# Nanobody design against a bacterial acyl carrier protein

Target, acyl carrier protein: MKEIILSILLSIRPEAEFKQSVNFLEDGYLDSFDIIILVSELEKEFNILIPGEQVSPENFMNISTIVSLLDSLINK

Starting nanobody (VHH): DVQLVESGGGSVQAGGSLRLSCAASGRTSSIAVYAWFRQAPGKEREFVVAISLKRGKTSYADSVKGRFTISVDNAKDTVYLQMNSLKPEDTAVYYCAAIEEIGGVGFFKPYWGLGTQVTVSS

Every pose and binding outcome here is computed, and none is measured. Numbering runs sequentially along each chain, without an antibody scheme.

The site centres on the target helix carrying Ser32, Phe33, Ile35 and Ile36. The nanobody's CDR1 and CDR2 loops gather around target Phe33, while framework phenylalanines cover target Ile36. CDR3 reaches a neighbouring, largely nonpolar patch that includes target Leu25, Val55 and Pro57.

Each round mutates the baseline, the best design so far. Target residues are labelled as such; all others belong to the nanobody.

## Around target Phe33 and the CDR3 patch

Round 1. Applied to the starting baseline, valine 33 to glutamine and phenylalanine 108 to leucine strongly disfavor predicted binding. Val33 rests on target Ser32 and Phe33, and Phe108 spans target Leu25, Ile35, Val55, Ser56 and Pro57. Added polarity or the missing ring could spoil this packing, but the variant has no reliable pose to inspect.

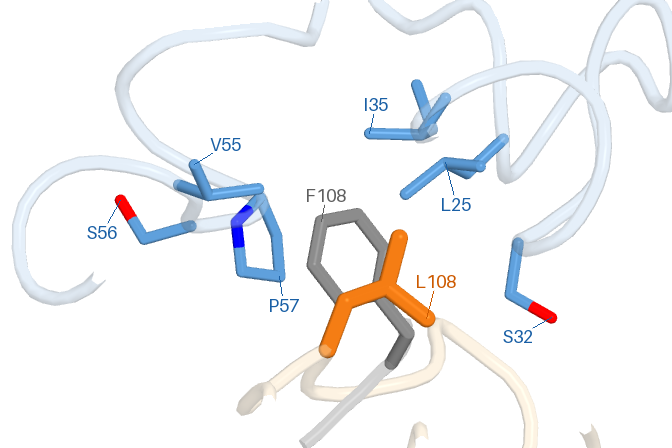
Phenylalanine 108 to leucine near target Leu25 and Pro57, with the old side chain gray, the new one orange and target residues blue. Here and below, any dashes link polar atoms that lie close in one sampled model; a bond that most other predictions lack is treated as absent in the text.

Round 2. The variant with serine 52 to alanine and phenylalanine 108 to tryptophan is predicted to bind less tightly than the baseline. Ser52, against target Phe33, loses its hydroxyl, and the ring at 108 grows. Tryptophan may fit the patch poorly, though the variant's placement is uncertain.

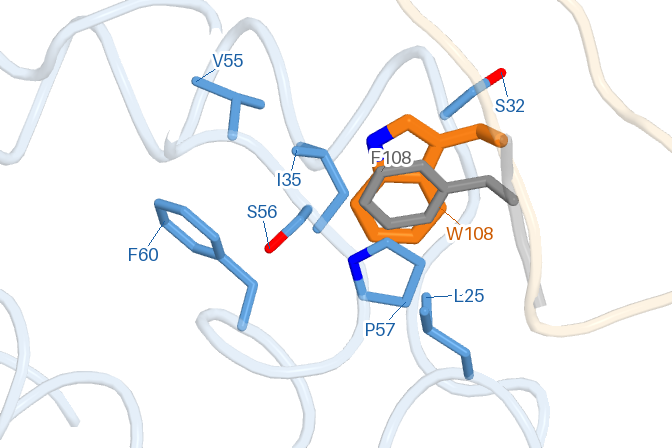
Phenylalanine 108 to tryptophan among target Leu25, Ile35, Val55 and Phe60.

Round 3. Valine 33 to tyrosine with glutamate 101 to aspartate greatly weakens modelled binding. Glu101 in CDR3 hydrogen-bonds to the side chain and backbone of target Ser32. No trustworthy complex emerges; aspartate may fall short of that serine, or tyrosine may crowd it.

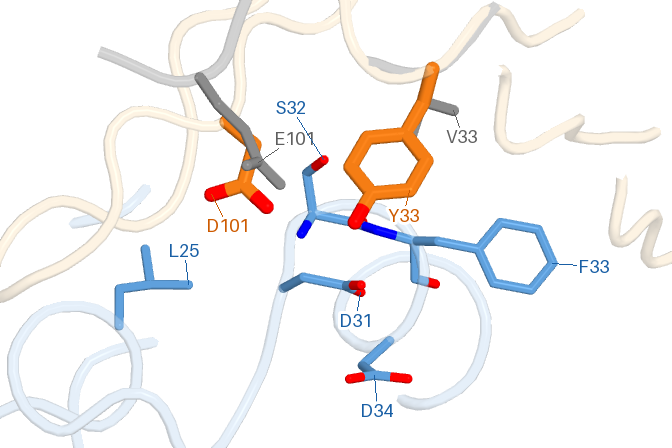
Valine 33 to tyrosine and glutamate 101 to aspartate, overlaid on the earlier pose near target Ser32 and Phe33.

Round 4. With serine 52 to asparagine and glycine 106 to leucine installed, the nanobody is expected to be a far inferior binder. Gly106 only grazes target Asn23, Leu25 and Glu26. Docking is unresolved, so a CDR3 turn that needs glycine, or crowding of target Phe33 by asparagine, remains conjecture.

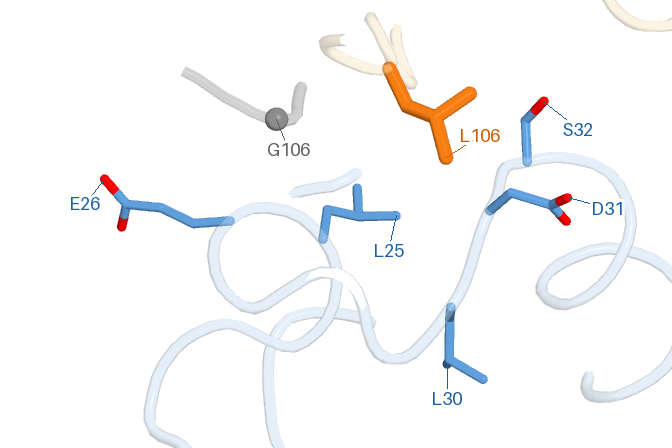
Glycine 106 to leucine, overlaid on the earlier pose near target Leu25 and Glu26.

Round 5. Applied to the baseline, alanine 50 to glutamate and glycine 106 to asparagine disfavor predicted binding. Ala50 lies against target Phe33, where burying a charge would probably be costly. The variant lacks a dependable pose, and losing glycine may also matter.

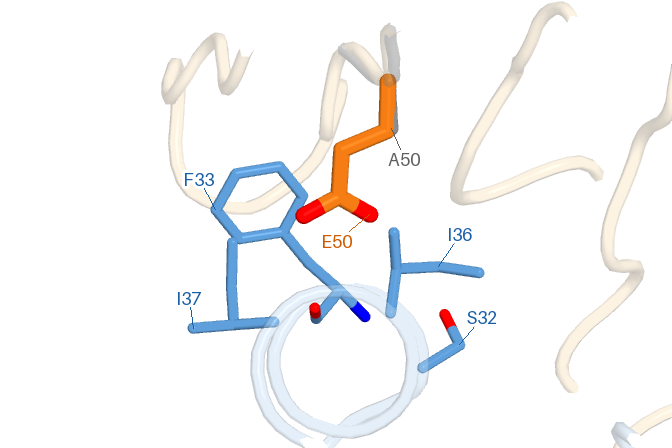
Alanine 50 to glutamate, overlaid on the earlier pose near target Phe33 and Ile36.

## CDR3 and its neighbours along the target helix

Round 6. The variant with phenylalanine 108 to tyrosine and proline 110 to leucine is predicted to bind far more tightly than the baseline. Pro110 merely brushes target Val55, whereas Leu110 packs against target Gly52 and Val55. Tyr108 keeps target Leu25 and Ile35 but gives up the rest of the patch. Nearby, Lys109 meets target Glu53, and Trp112 gains a hydrogen bond to the backbone of target Ile50.

Leucine plausibly adds nonpolar reach while freeing the backbone from proline's constraint, although neither mutation is tested alone. Both enter the new baseline.

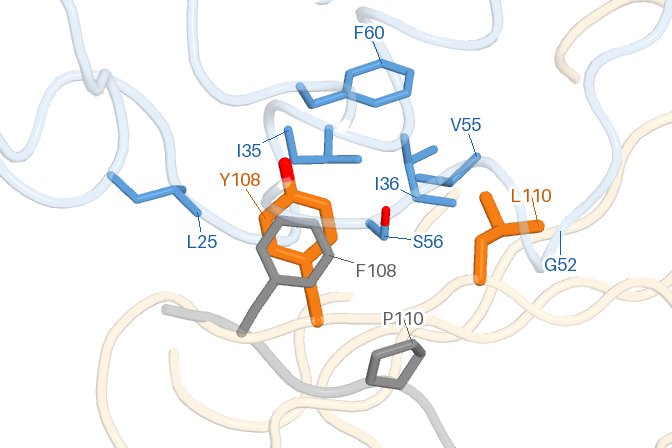
Phenylalanine 108 to tyrosine and proline 110 to leucine beside target Leu25, Ile35, Gly52 and Val55.

Round 7. Isoleucine 99 to tryptophan with glutamate 101 to glycine sharply weakens computed binding. Ile99 in CDR3 fits against target Ser32, Ile35 and Ile36. The variant cannot be placed reliably; tryptophan may be too bulky, and glycine cannot supply the side-chain hydrogen bond to target Ser32.

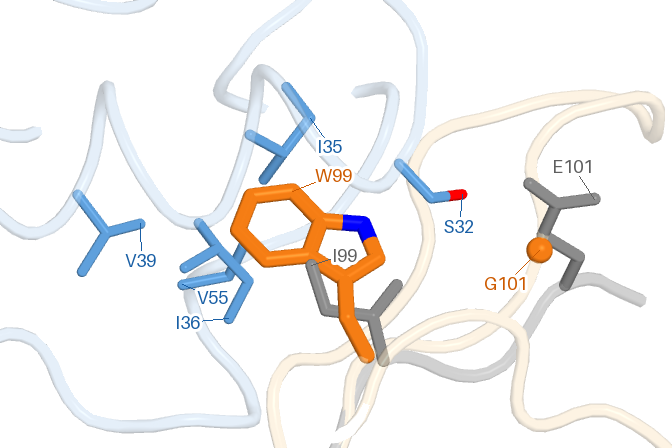
Isoleucine 99 to tryptophan and glutamate 101 to glycine, overlaid on the earlier pose near target Ser32, Ile35 and Ile36.

Round 8. With valine 33 to threonine and isoleucine 51 to tryptophan installed, the nanobody is expected to be an inferior binder. Thr33 keeps valine's packing and adds hydrogen bonds to target Ser32 and the backbone of target Phe33. Arg55 also gains contact with target Phe33, which position 51 hardly reaches before or after. These contacts do not explain the loss.

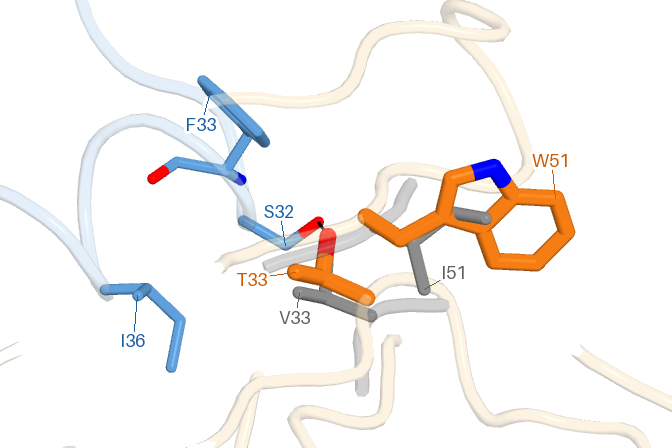
Valine 33 to threonine and isoleucine 51 to tryptophan near target Ser32 and Phe33.

Round 9. Applied to the baseline, alanine 35 to glycine and isoleucine 99 to histidine strongly disfavor predicted binding. His99 retains isoleucine's partners and hydrogen-bonds to the backbone of target Ser32. However, position 35 in CDR1 and framework Phe47 both lose target Ile36, while Arg45 loses its salt bridge to target Glu43 and its contact with target Leu49. These losses may outweigh the new bond.

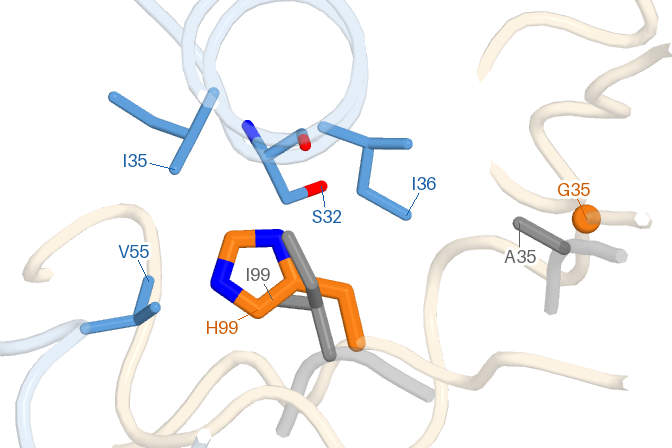
Alanine 35 to glycine and isoleucine 99 to histidine beside target Ser32, Ile35 and Ile36.

## The CDR2 edge and the patch at target Pro57

Round 10. The variant with arginine 55 to asparagine and glutamate 101 to tyrosine is predicted to bind about as tightly as the baseline. Asn55 gives up a salt bridge to target Asp31 but also removes a positive charge near target Arg13. Tyr101 trades the hydrogen bond for packing against target Leu25 and Ser32, and Tyr108 replaces Phe107 on target Pro57. Gains and losses may cancel; neither mutation is kept.

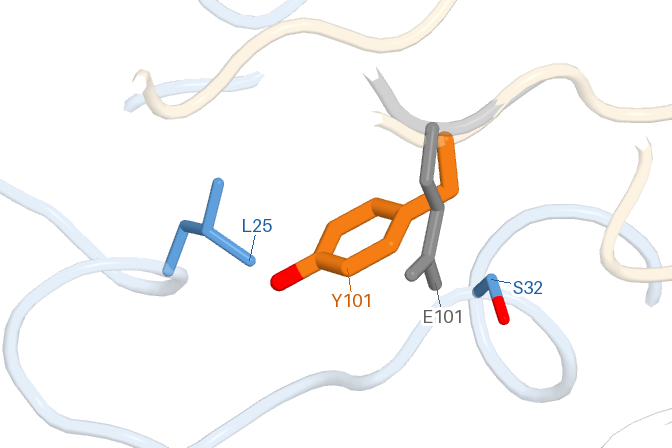
Glutamate 101 to tyrosine beside target Leu25 and Ser32.

Round 11. Lysine 57 to isoleucine with tyrosine 108 to phenylalanine improves modelled binding. Position 57 in CDR2 still touches target Phe33, now with a nonpolar side chain that may suit the ring better. The restored Phe108 regains target Val55, Ser56 and Pro57, and Leu110 forms a backbone-to-backbone hydrogen bond with target Gly52. Val33 picks up target Ile36 as Phe47 shifts from it to target Ser40, while Glu101 and Phe107 lose some packing. Both mutations join the baseline, with their separate contributions unknown.

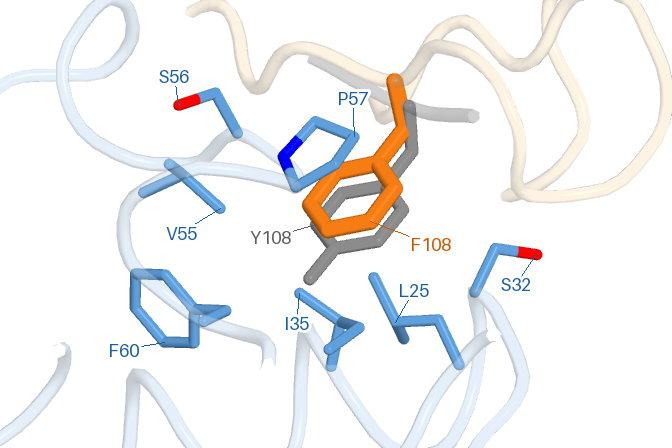
Tyrosine 108 to phenylalanine among target Leu25, Val55, Ser56 and Pro57.

Round 12. With serine 59 to asparagine and phenylalanine 108 to tyrosine installed, the nanobody is expected to be an inferior binder. Position 59 stays on target Phe33, and Tyr108 holds the patch while adding target Phe60. Yet Leu110 loses its backbone bond to target Gly52. Accommodating the hydroxyl may shift CDR3, though asparagine could share the blame.

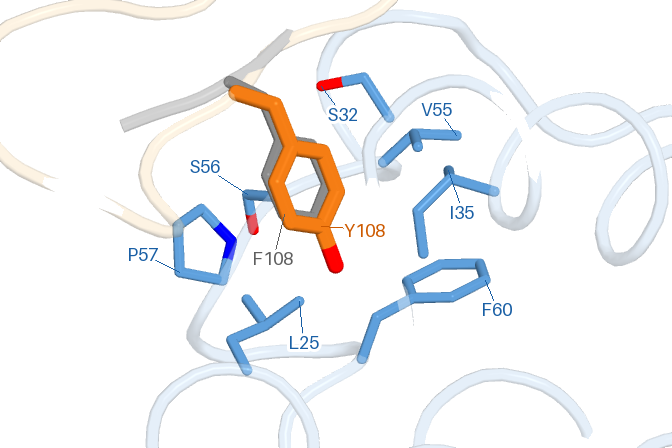
Phenylalanine 108 to tyrosine among target Val55, Pro57 and Phe60.

Round 13. Applied to the baseline, alanine 32 to valine and phenylalanine 107 to leucine disfavor predicted binding. Before and after, these positions only skim target Ser32 and Pro57, respectively. The effect may be indirect: Leu110 again loses its backbone bond, Val33 leaves target Ile36, and Phe47 moves back there from target Ser40.

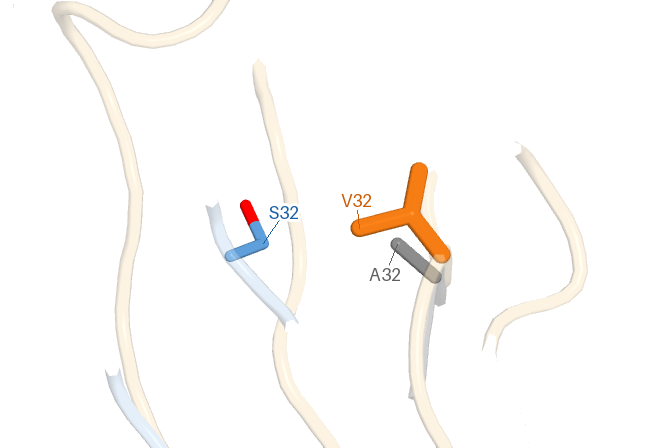
Alanine 32 to valine near target Ser32.

## The charged rim beside target Phe33

Round 14. The variant with arginine 55 to lysine and isoleucine 99 to tyrosine is predicted to bind far less tightly than the baseline. Lys55 preserves the salt bridges to target Asp31 and Asp34, still close to target Arg13. Tyr99 loses target Ile35, Ala35 loses target Ile36, and Glu101 no longer hydrogen-bonds to target Ser32. That pattern suggests the larger ring disturbs packing along the helix, without excluding a cost from lysine.

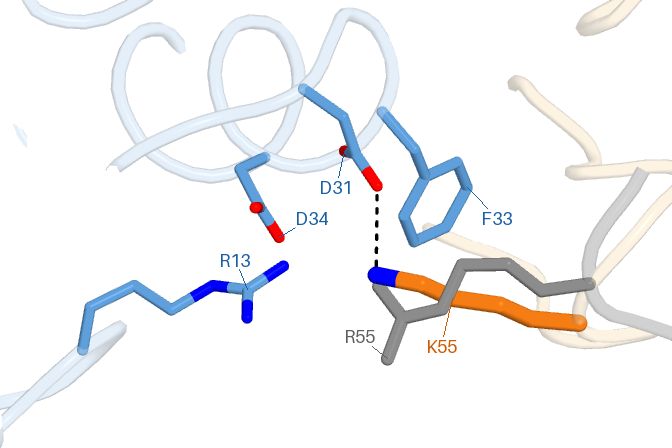
Arginine 55 to lysine near target Arg13, Asp31 and Asp34.

Round 15. Arginine 55 to glutamate with glutamate 101 to glycine weakens computed binding. Neither new residue holds a steady contact, so the salt bridges and the hydrogen bond to target Ser32 disappear. Ile57 also leaves target Phe33. The target's aspartates probably repel Glu55, and glycine offers no replacement packing of the kind tyrosine supplies in round 10.

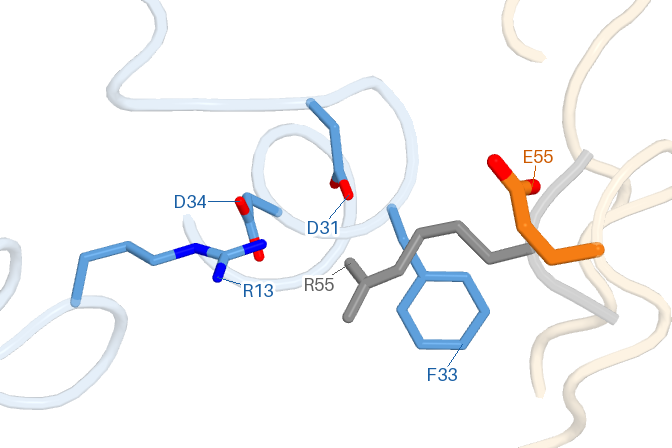
Arginine 55 to glutamate near target Arg13, Asp31 and Asp34.

Round 16. With alanine 50 to tyrosine and serine 52 to lysine installed, the nanobody is expected to be a far inferior binder. Both original side chains are small and sit against target Phe33. Larger ones may take the space that ring needs, although no convincing pose is available to check.

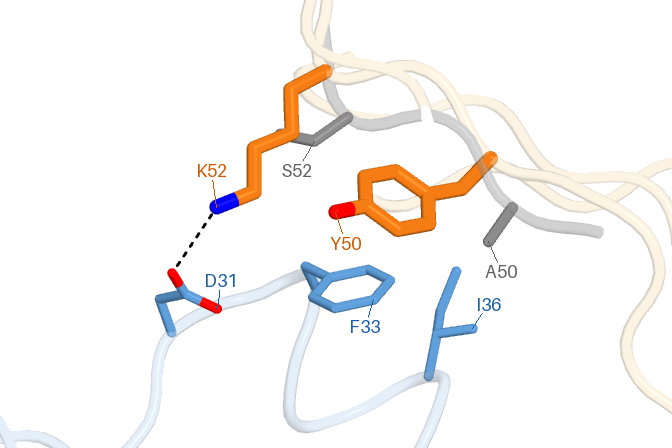
Alanine 50 to tyrosine and serine 52 to lysine near target Asp31, Phe33 and Ile36.

## The nonpolar surface between target Ile36 and Val55

Round 17. Applied to the baseline, isoleucine 99 to arginine and phenylalanine 108 to tryptophan strongly disfavor predicted binding. Both original residues touch target Ile35. The variant's position is unsettled, but extra charge and bulk plausibly suit this hydrophobic surface poorly.

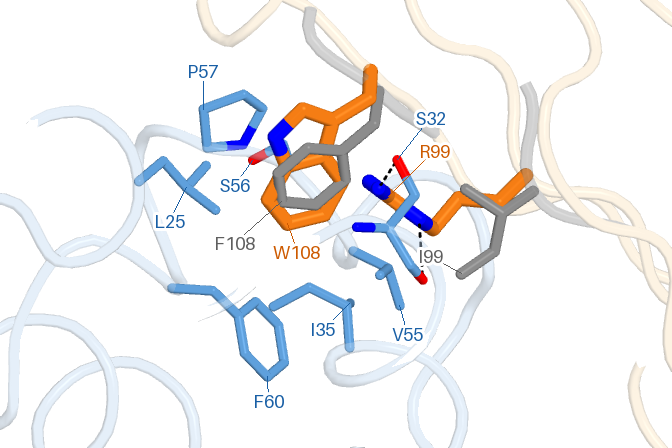
Isoleucine 99 to arginine and phenylalanine 108 to tryptophan near target Leu25, Ile35 and Val55.

Round 18. The variant with phenylalanine 108 to tyrosine and leucine 110 to glutamine is predicted to bind far less tightly than the baseline. Leu110 covers target Ile36, Val39, Gly52 and Val55; Gln110 keeps only the last and loses the backbone bond. Tyr108 just grazes target Val55, and Trp112 loses its bond to target Ile50. Since tyrosine accompanies a smaller loss in round 12, the polar glutamine probably adds to the damage.

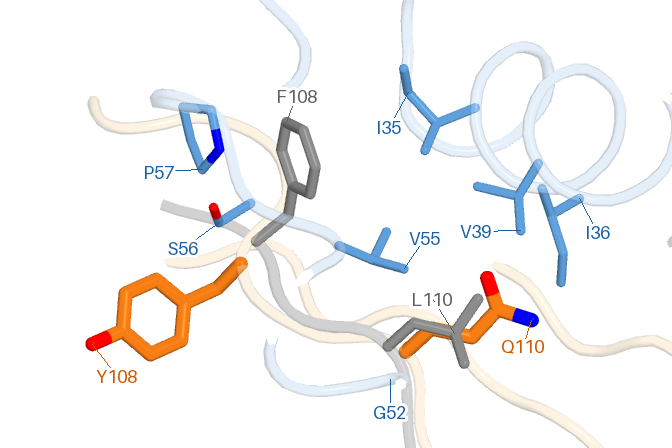
Phenylalanine 108 to tyrosine and leucine 110 to glutamine near target Ile36, Val39, Gly52 and Val55.

Round 19. Valine 33 to phenylalanine with leucine 110 to serine greatly weakens modelled binding. No credible pose results. A ring at 33 may crowd target Ser32, Phe33 and Ile36, while serine is probably too small and polar to replace leucine's packing.

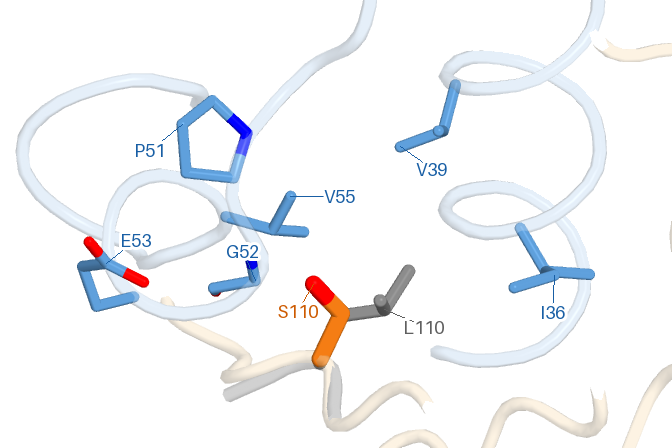
Leucine 110 to serine, overlaid on the earlier pose near target Val39, Gly52 and Val55.

## The whole interface

The best design comes from round 11: DVQLVESGGGSVQAGGSLRLSCAASGRTSSIAVYAWFRQAPGKEREFVVAISLKRGITSYADSVKGRFTISVDNAKDTVYLQMNSLKPEDTAVYYCAAIEEIGGVGFFKLYWGLGTQVTVSS

It differs from the start by lysine 57 to isoleucine and proline 110 to leucine, with position 108 back at phenylalanine. Its predicted binding is far better than the start's, and confidence in the modelled interface is moderate.

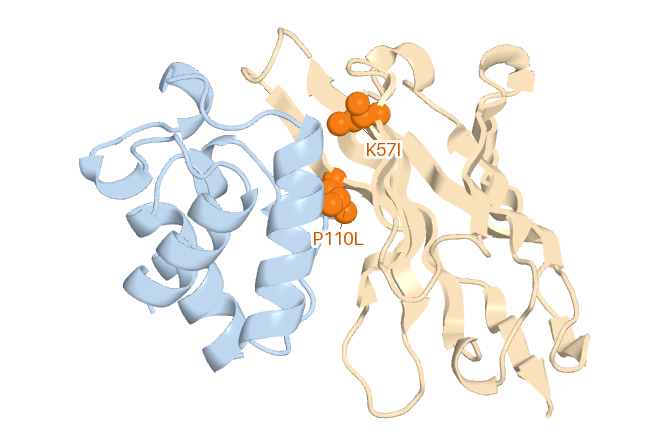
The final complex, with the target pale blue, the nanobody pale orange and the changed side chains, Ile57 and Leu110, as orange spheres.

Because mutations come in pairs, preferences at single positions are inferences. The predictions favor a hydrophobic CDR3 face: isoleucine at 99 against target Ile35 and Ile36, phenylalanine at 108 between target Leu25 and Pro57, and leucine at 110 over target Val39 and Val55. Hydrogen bonds from Leu110 and Trp112 to the target backbone accompany this packing, and Ala35, Phe37 and Phe47 extend it along the helix.

Around target Phe33, they favor compact residues at 33, 50, 52 and 59, with nonpolar isoleucine at 57. At the rim, Arg45 and Arg55 meet acidic target residues and Glu101 bonds to target Ser32, although asparagine at 55 with tyrosine at 101 does about as well.

They disfavor bulky or charged replacements at 33, 50, 52 and 99, leucine or tryptophan at 108, polar residues at 110, and the tested replacements of Gly106. Extra hydrogen bonds alone do not ensure better predicted binding on this largely nonpolar site.